The target is the Retrotransposon Copia-like N-terminal domain-containing protein from Cajanus cajan.

Target sequence: MAEIREETKEQGKPLRSTYDLNSNDGPGNIITQVQLRGENYDEWARAMRASLRARRKWGFIDGAIKQPKEGTIEMEDWWTVQSTLVSWILNTIEPNLRSTISYMENARDLWEDIRERFSITN

Starting nanobody, numbered sequentially like the target: QVQLVETGGGLVQPGGSLKLSCAASGSISSMLRMGWYRQAPGKQRELVATMFMVGFTKSEDSVKGRFTISRDNAKNTVYLQMNSLKPEDTAVYYCNAVAWDRGPRRYWGQGTQVTVSS

Backbone model:
């Protein structure tokens, strides 16, 4: 009974600051104008890193923001940000290349897959 | 301003099936995640299954292979298909969502009872 009432009081709560996003940083946004075309991997990577740092999200890519304990709501919030970052990264990839990129669960793995494919082949 | 409404709970015999629905309504531009938690009497609330906006899903180990989460993005609705139900699955099932409303915002449903008993 008391637990149910406390749950209804938690509606619309923002996530912790680590997992929060600015009102202008929606999941469908294009966070840099540099599109990955293959040959321009270094240019794309620099632009993306700068943009993610400005949004305080680069730590999800370089591992500084650690995965929380399994089974917690914080872990779900961590995955929510991972999903947003994956969307942001994919939205900066030229559409023809995007279809060749495997779905990845987290942004770090997606980033590393892109680096391995395009920094090696270039 | 987002409301989550669960349906589909009930009483079922062991080995049976139920399908839960959670519909989100209100001022939503997008859903960042939708999923299910459950709370059995005397226990802490635990994650059951979640779907994230890019289609990635996570499930608790004890329900893998038996429960499947799916969604209808046009209706902002997530489903939980529960098969091979066991008495240990008896709990109140809560929908949980994070929706975009000038930033990510967390919402809970009021819960739907699932009882697995002979």
């Amino acid at each position: 009974m008391a637990e149910i009432r406390e749950e209804t009081k938690e509606q619309g709560k923002p996530l912790r600051s680590t997992y929060d996003l600015n009102s202008n940083d929606g999941p469908g946004n294009i966070i840099t104008q540099v599109q990955l075309r293959g040959e321009n991997y270094d240019e794309w990577a620099r632009a993306m890193r700068a943009s993610l740092r400005a949004r305080r999200k680069w730590g999800f890519i370089d591992g500084a923001i650690k995965q929380p304990k399994e089974g917690t709501i914080e872990m779900e919030d961590w995955w929510t940000v991972q999903s947003t970052l994956v969307s942001w990264i994919l939205n900066t990839i030229e559409p023809n290349l995007r279809s060749t990129i495997s779905y990845m669960e987290n942004a770090r793995d997606l980033w590393e897959d892109i680096r391995e494919r395009f920094s090696i082949t270039n | 301003q987002v409301q989550l409404v669960e349906t589909g709970g009930g009483l079922v015999q062991p080995g049976g099936s139920l399908k839960l629905s959670c519909a989100a309504s209100g001022s939503i531009s997008s859903m960042l995640r939708m999923g299910w938690y459950r709370q059995a009497p005397g226990k802490q609330r635990e994650l059951v299954a979640t779907m994230f906006m890019v289609g990635f899903t996570k499930s608790e180990d004890s329900v893998k292979g038996r429960f499947t989460i799916s969604r209808d993005n046009a209706k902002n609705t997530v489903y939980l298909q529960m098969n091979s139900l066991k008495p240990e699955d008896t709990a109140v099932y809560y929908c949980n969502a994070v929706a975009w409303d000038r930033g990510p915002r967390r919402y809970w449903g009021q819960g739907t009872q699932v009882t697995v008993s002979s």

Every structure, gain and loss described here is a computational estimate, not a measurement.

For the variant with Arg105→Ala, Arg106→Lys and Tyr107→Asn, predicted binding strength shrinks sharply. In the parent sequence, these CDR3 residues lie along the target's Gln11 to Leu15 stretch, and binder Arg106 also forms a salt bridge with target Asp77. Lysine keeps that charge, but the neighbouring edits remove much of the packing surface. The variant has no reliable pose, so the damage cannot be traced further.

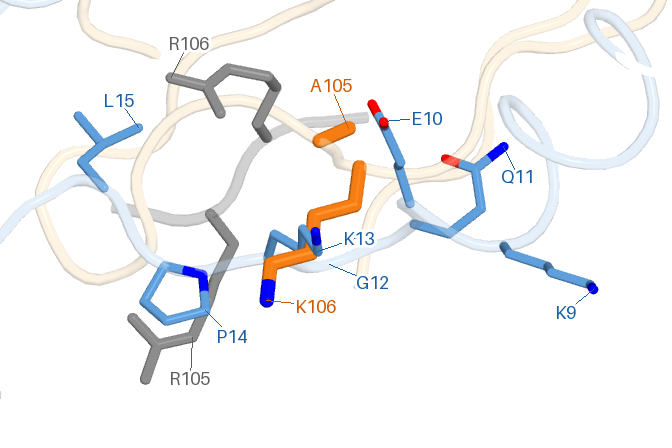
Arg106→Lys and Arg105→Ala on the earlier design's pose beside target Lys9 to Leu15, with old side chains gray, new ones orange and target residues blue. Dashes in these pictures mark polar contacts in a single prediction; the text goes by what most predictions agree on, which may be fewer bonds.

The Phe52→Leu variant loses a great deal of predicted affinity. In CDR2, phenylalanine rests on target Trp79 and Thr80, whereas leucine reaches only Trp79. Hydrogen bonds from binder Thr50 to target Glu76 and from the binder's Val54 backbone to target Ser83 also disappear. The ring probably helps seat the whole loop against this helix.

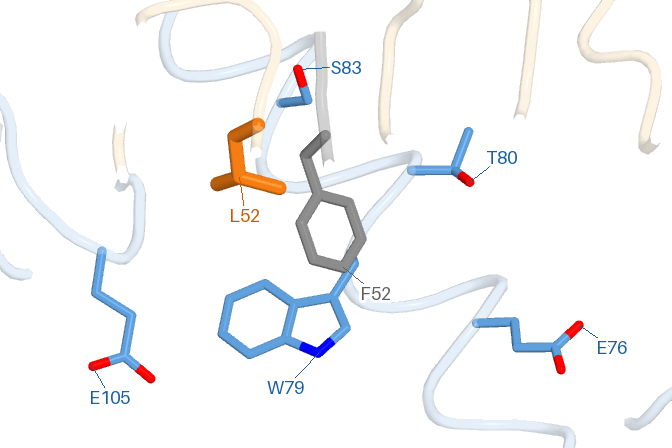
Phe52→Leu with target Glu76, Trp79, Thr80 and Ser83.

Carrying Phe56→Ile, Arg106→Gly and Tyr107→Asn, the binder is predicted to fall far short of the parent sequence, and its placement becomes uncertain. Binder Phe56 normally covers target Trp79 and Glu105, while Tyr107 lies against target Gln11 and Gly12. Both rings are gone, and glycine cannot pair with target Asp77, so either CDR2 or CDR3 could be responsible.

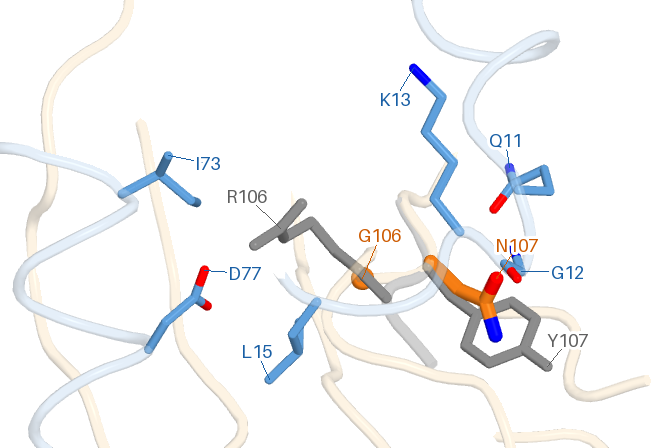
Arg106→Gly and Tyr107→Asn on the earlier design's pose, near target Gln11 to Lys13 and Asp77.

With Arg33→Lys, Phe52→Thr and Arg102→Thr, the binder is expected to bind much less readily. Arg33 in CDR1 ties together the target's Glu76 backbone, Asp77 and Thr80, while lysine engages only Glu76. Binder Thr52 touches target Ser83 instead of Trp79 and Thr80. Binder position 102 only grazes the target with either residue, making the other edits the likelier causes.

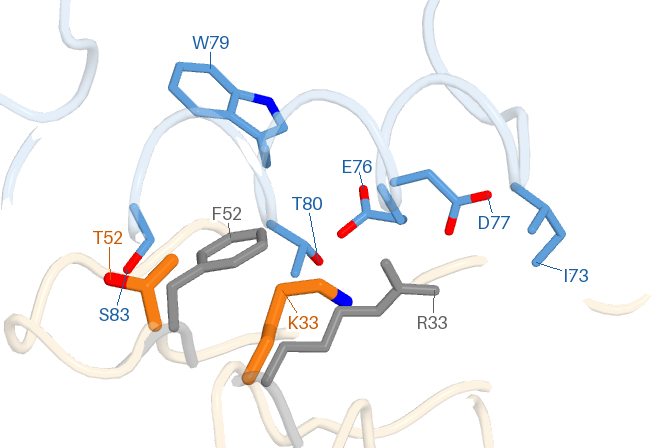
Arg33→Lys and Phe52→Thr with target Glu76, Asp77, Trp79, Thr80 and Ser83.

The binder is next altered by Arg33→Gln, Arg106→Tyr and Tyr107→Phe. Its predicted grip loosens drastically, and no dependable pose emerges. Both arginines pair with target Asp77 in the parent sequence, and neither replacement is charged. That plausibly matters more than the hydroxyl lost at binder position 107, though the edits are not tested separately.

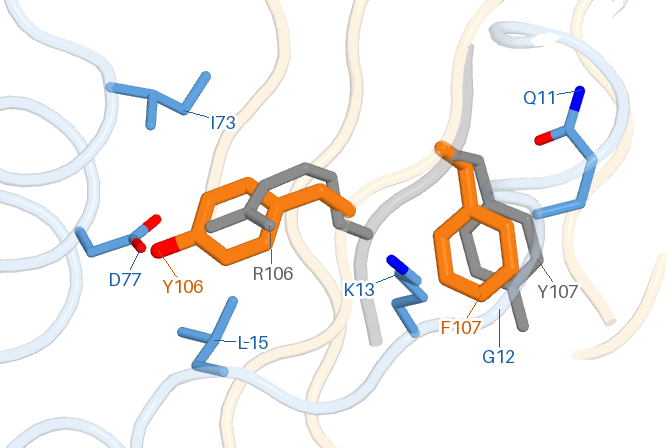
Arg106→Tyr and Tyr107→Phe on the earlier design's pose, near target Gln11 to Lys13 and Asp77.

Grafting Arg33→Lys and Phe56→Ser onto the parent sequence loosens its modelled grip, and the binder shifts on the target. Lysine again pairs with target Glu76, giving up Asp77 and Thr80. Serine hydrogen-bonds to target Glu105 but leaves the old ring's packing on Trp79 behind. Positive charge alone does not seem to reproduce what arginine's broad, branched tip does here.

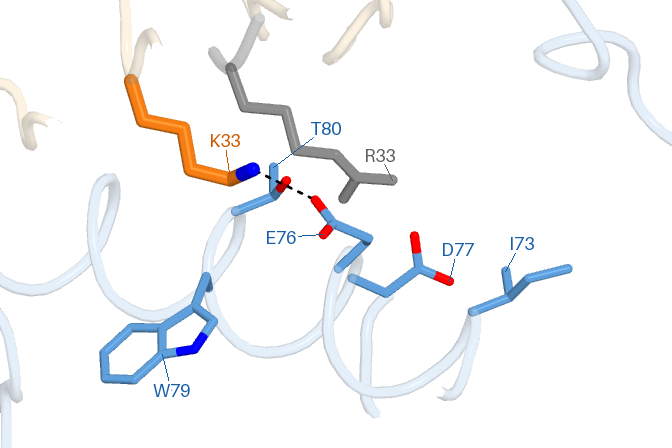
Arg33→Lys with target Glu76, Asp77, Trp79 and Thr80.

For the Leu32→Tyr and Phe52→Trp variant, computed binding strength drops steeply. Binder Tyr32 keeps leucine's contacts with target Pro27 and Thr80, and Trp52 spreads over target Glu76, Trp79 and Ser83 while hydrogen-bonding to Thr80. However, binder Thr50 loses its bond to target Glu76, and binder Val54 leaves target Ser83. The added bulk may be displacing its neighbours.

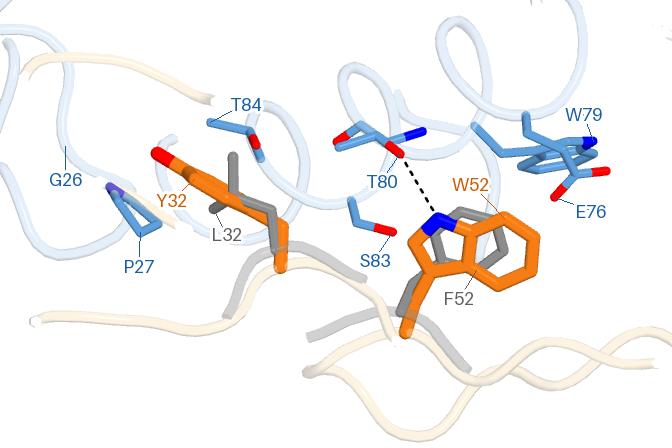
Phe52→Trp and Leu32→Tyr with target Pro27, Glu76, Trp79, Thr80 and Ser83.

The Gly55→Ile variant loses predicted affinity. Either residue only brushes target Tyr103, yet the adjacent binder Val54 loses its backbone hydrogen bond to target Ser83. Glycine may allow a CDR2 turn that a branched residue resists.

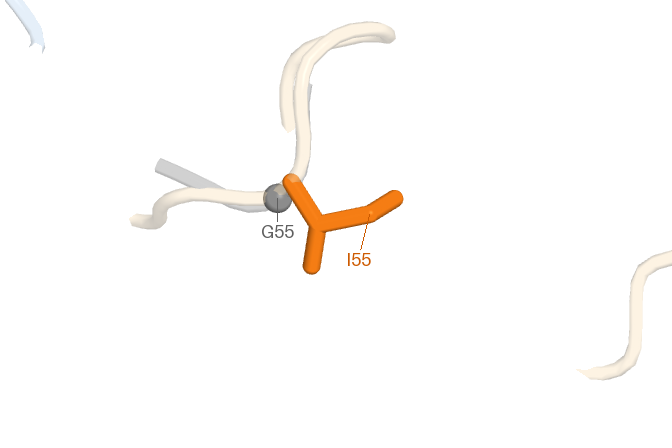
Gly55→Ile, with no target residue close enough to be drawn.

A binder carrying Phe52→Trp, Trp100→Asp and Tyr107→Pro is predicted to bind far worse than the parent sequence, and cannot be placed with confidence. Trp100 in CDR3 normally covers the target loop from Leu21 to Pro27, and aspartate brings a small, negative side chain near target Asp25. Proline could also distort the binder's backbone, and the larger ring at 52 is a further suspect.

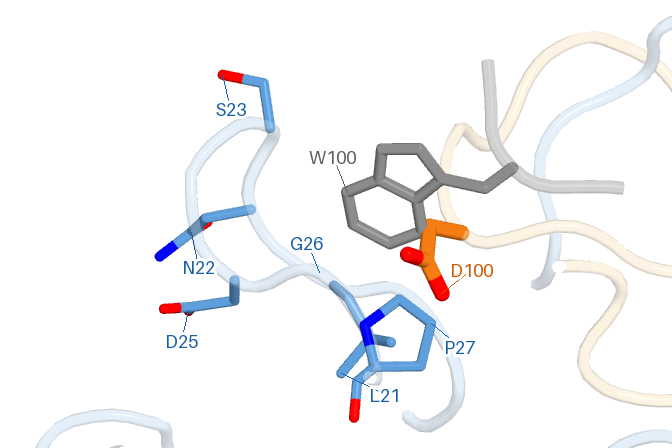
Trp100→Asp on the earlier design's pose, beside the target's Leu21 to Pro27 loop.

With Phe52→Tyr and Arg102→Gly, the binder is expected to bind more readily, and this becomes the parent sequence. Tyrosine keeps the ring packing on target Trp79 and Thr80 and adds a hydrogen bond to Glu76. Binder Lys58 also gains a salt bridge with target Glu105. Since binder position 102 remains peripheral, the new hydroxyl is the likelier contributor, although neither edit is isolated.

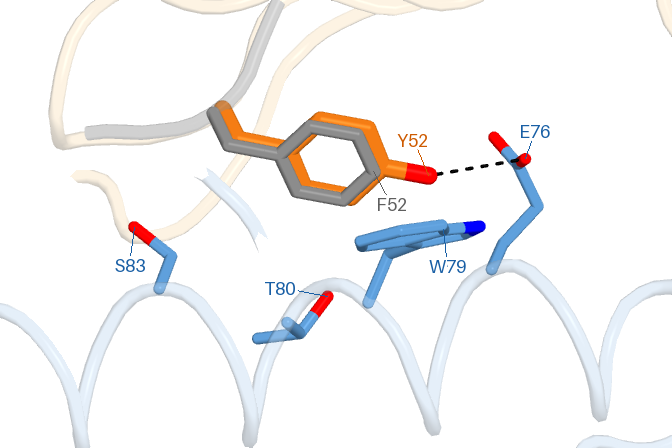
Phe52→Tyr with target Glu76, Trp79, Thr80 and Ser83.

The binder is then altered by Met53→Phe. Its predicted grip tightens, and the edit is carried forward. Methionine touches only target Pro27 in the parent sequence, while phenylalanine spans Pro27 and Ser87, with its backbone hydrogen-bonded to Ser83. Binder Val54 moves from target Tyr103 toward Val86 and Ser87. A rigid ring appears to fill the space between the target's loop and helix better.

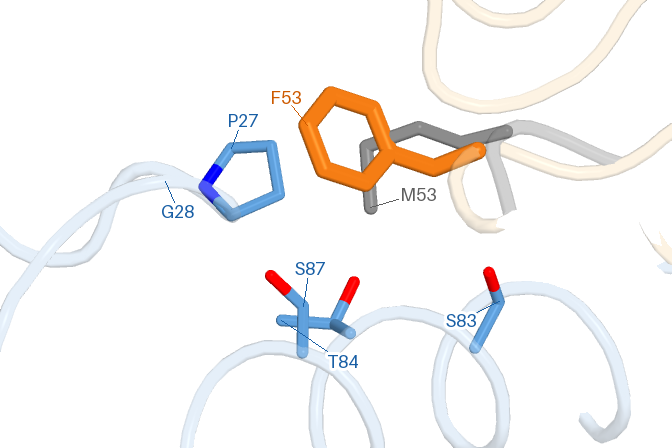
Met53→Phe with target Pro27, Gly28, Ser83, Thr84 and Ser87.

Introducing Leu32→Ile greatly loosens the modelled grip. Isoleucine keeps target Thr80 but loses Pro27, and binder Phe53 loses its hold on target Pro27, Ser83 and Ser87. The two isomers are similarly hydrophobic, so shape is the likely issue: branching next to the backbone may disturb the fit of both CDR1 and CDR2.

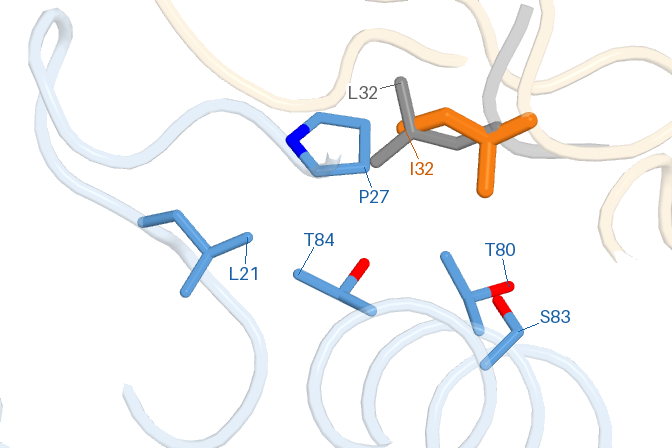
Leu32→Ile with target Leu21, Pro27, Thr80, Ser83 and Thr84.

For the Phe56→Arg and Arg105→Thr variant, predicted binding strength falls heavily, with no trustworthy pose. Binder Phe56 had packed against target Trp79, Ser83, Tyr103 and Glu105, and binder Arg105 against target Gly12 and Pro14. An arginine at 56 could in principle pair with target Glu105, but any such benefit seems not to offset what the two edits remove.

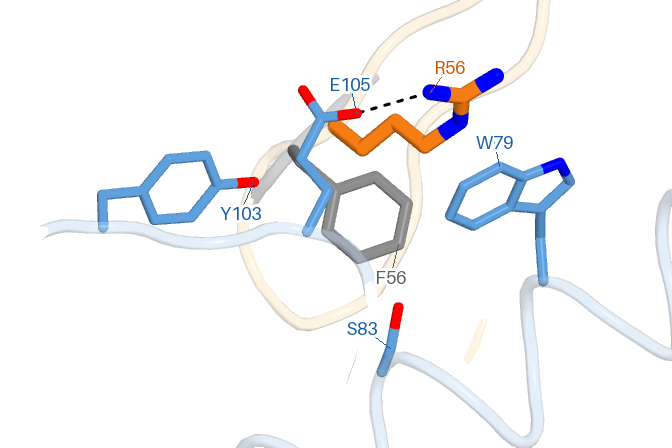
Phe56→Arg with target Trp79, Ser83, Tyr103 and Glu105.

The variant with Trp100→Phe, Gly102→Arg and Pro104→Ser gains predicted affinity and becomes the parent sequence. Phenylalanine covers the same target loop as tryptophan, apart from Asn22, and the restored arginine rests on target Ser23. Serine gives up proline's contact with target Leu21 but hydrogen-bonds to Asp20 and pairs backbones with Leu15. Its hydroxyl and backbone NH, both absent from proline, offer a plausible explanation, though the three edits share the result.

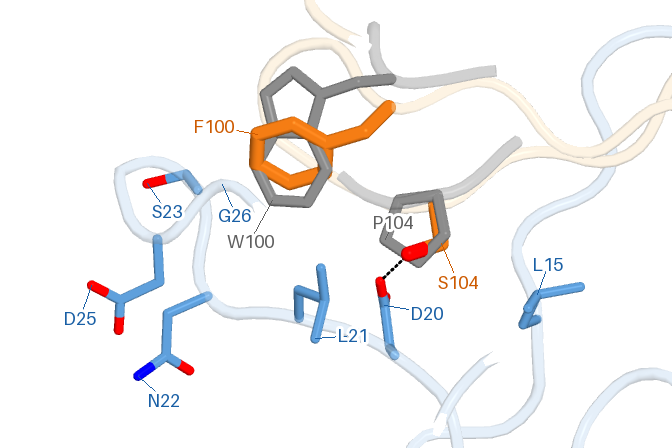
Trp100→Phe and Pro104→Ser with target Leu15, Asp20 to Ser23, Asp25 and Gly26.

Carrying Phe53→Ser, the binder underperforms the parent sequence in predicted binding. Serine keeps the backbone bond to target Ser83 and adds another through its hydroxyl, but no longer packs on Pro27 or Ser87. Binder Ser30 also loses target Pro27. As the methionine comparison suggests, filling this space seems to matter, and extra hydrogen bonding is no substitute.

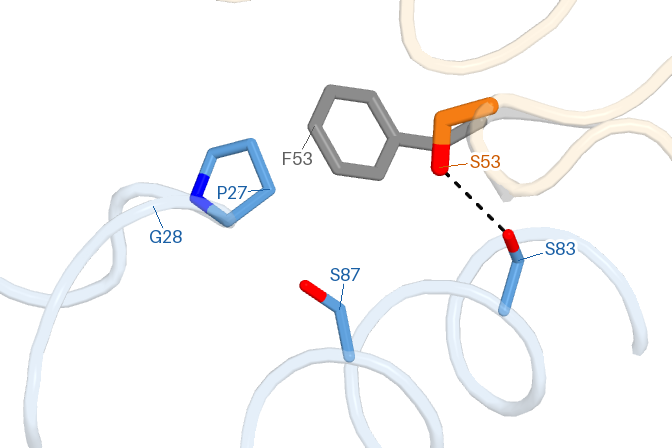
Phe53→Ser with target Pro27, Gly28, Ser83 and Ser87.

With Arg33→Ala and Val54→Thr, the binder is expected to bind less readily. Alanine abandons target Glu76 and Asp77 and scarcely reaches Thr80. Threonine gains a hydrogen bond to target Tyr103 but loses valine's backbone bond to Ser83. The missing arginine network looks like the larger cost, though both edits may contribute.

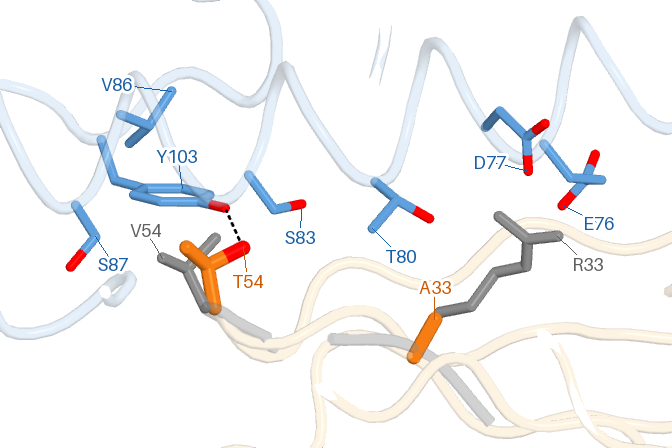
Val54→Thr and Arg33→Ala with target Glu76, Asp77, Thr80, Ser83, Val86 and Tyr103.

The binder is altered by Arg33→Lys, Phe53→Ser and Ser104→Ile. Its computed grip is thereby much weakened. Lysine keeps only a salt bridge to target Glu76, and Ser53, unfavorable on its own, again leaves target Pro27 and Ser87. Isoleucine retains the backbone bonds to target Leu15 and Asp20 and touches Leu21, but has no hydroxyl for Asp20. These losses probably add up.

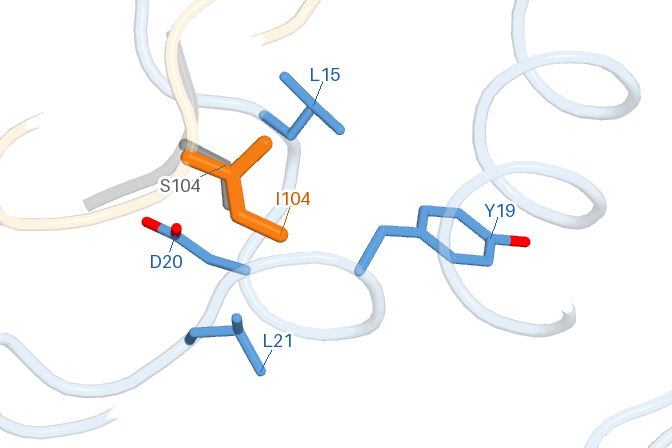
Ser104→Ile with target Leu15, Tyr19, Asp20 and Leu21.

Grafting Thr50→Gly and Phe56→Gly onto the parent sequence loosens its predicted grip. Binder position 50 loses its hydrogen bond to target Glu76, and position 56 loses its packing around target Trp79, only skimming Tyr103. Binder Arg33, though unedited, trades its bonds to target Asp77 and Thr80 for a salt bridge with Glu76. This suggests that CDR2 helps position it.

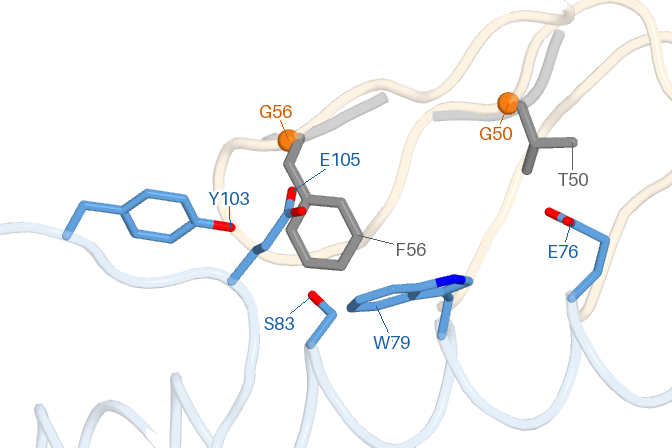
Phe56→Gly and Thr50→Gly with target Glu76, Trp79, Ser83, Tyr103 and Glu105.

For the binder's Gly103→Asn variant, predicted binding strength shrinks. Glycine sits at the fringe of target Asp20, Leu21 and Ser23, and asparagine makes no lasting contact. Farther away, framework Tyr37 loses target Ile4 and Ile73, and framework Gln39 loses its bond to target Ala2. The local contacts do not explain this, though a change in CDR3 shape might.

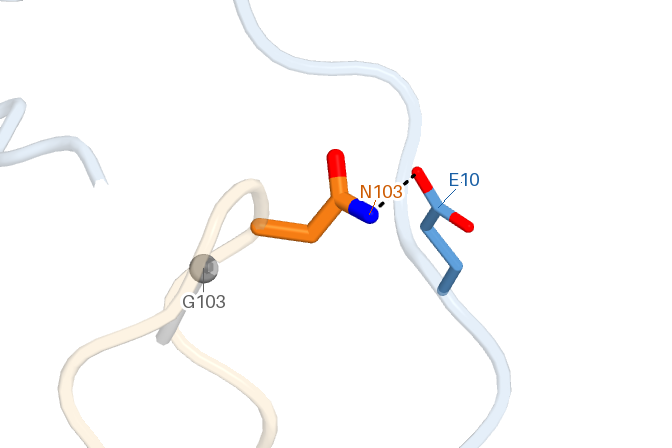
Gly103→Asn near target Glu10, with the old binder laid onto the new pose.

The best design overall differs from the start by Phe52→Tyr, Met53→Phe, Trp100→Phe and Pro104→Ser. It is predicted to bind far better, with a confidently modelled interface.

Final sequence: QVQLVETGGGLVQPGGSLKLSCAASGSISSMLRMGWYRQAPGKQRELVATMYFVGFTKSEDSVKGRFTISRDNAKNTVYLQMNSLKPEDTAVYYCNAVAFDRGSRRYWGQGTQVTVSS

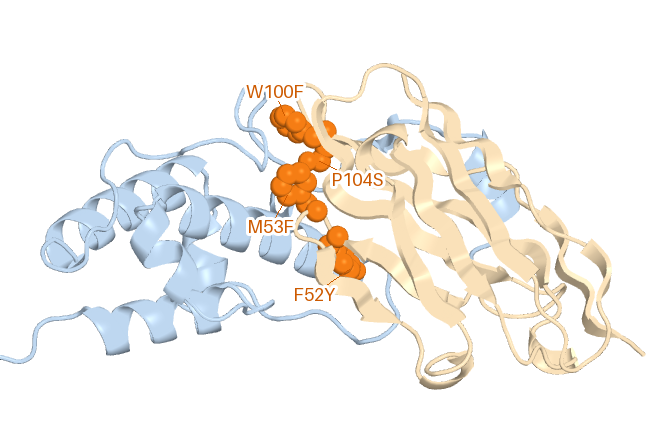
The whole final complex, target pale blue and binder pale orange, with side chains that differ from the start as orange spheres.

Against the target helix from Glu76 to Ser87, the predictions favor binder Arg33 for the acidic residues, Thr50 and Tyr52 for hydrogen bonds to Glu76, and Phe56 over Trp79. Near target Pro27, they favor leucine at binder position 32 and phenylalanine at 53, the latter supported by single edits.

In CDR3, they favor an aromatic ring at 100 over the target's Leu21 to Pro27 loop and serine at 104 beside target Asp20. They also favor keeping Arg105, Arg106 and Tyr107 along the target's Gln11 to Leu15 stretch, with Arg106 reaching target Asp77, although these preferences come from combined edits.

The predictions argue against replacing binder Gly55 or Gly103, or trading interface rings for small side chains. They also discourage assuming that similar residues are interchangeable: isoleucine at binder position 32, leucine at 52 and every variant with lysine at 33 fare worse than their parent sequences.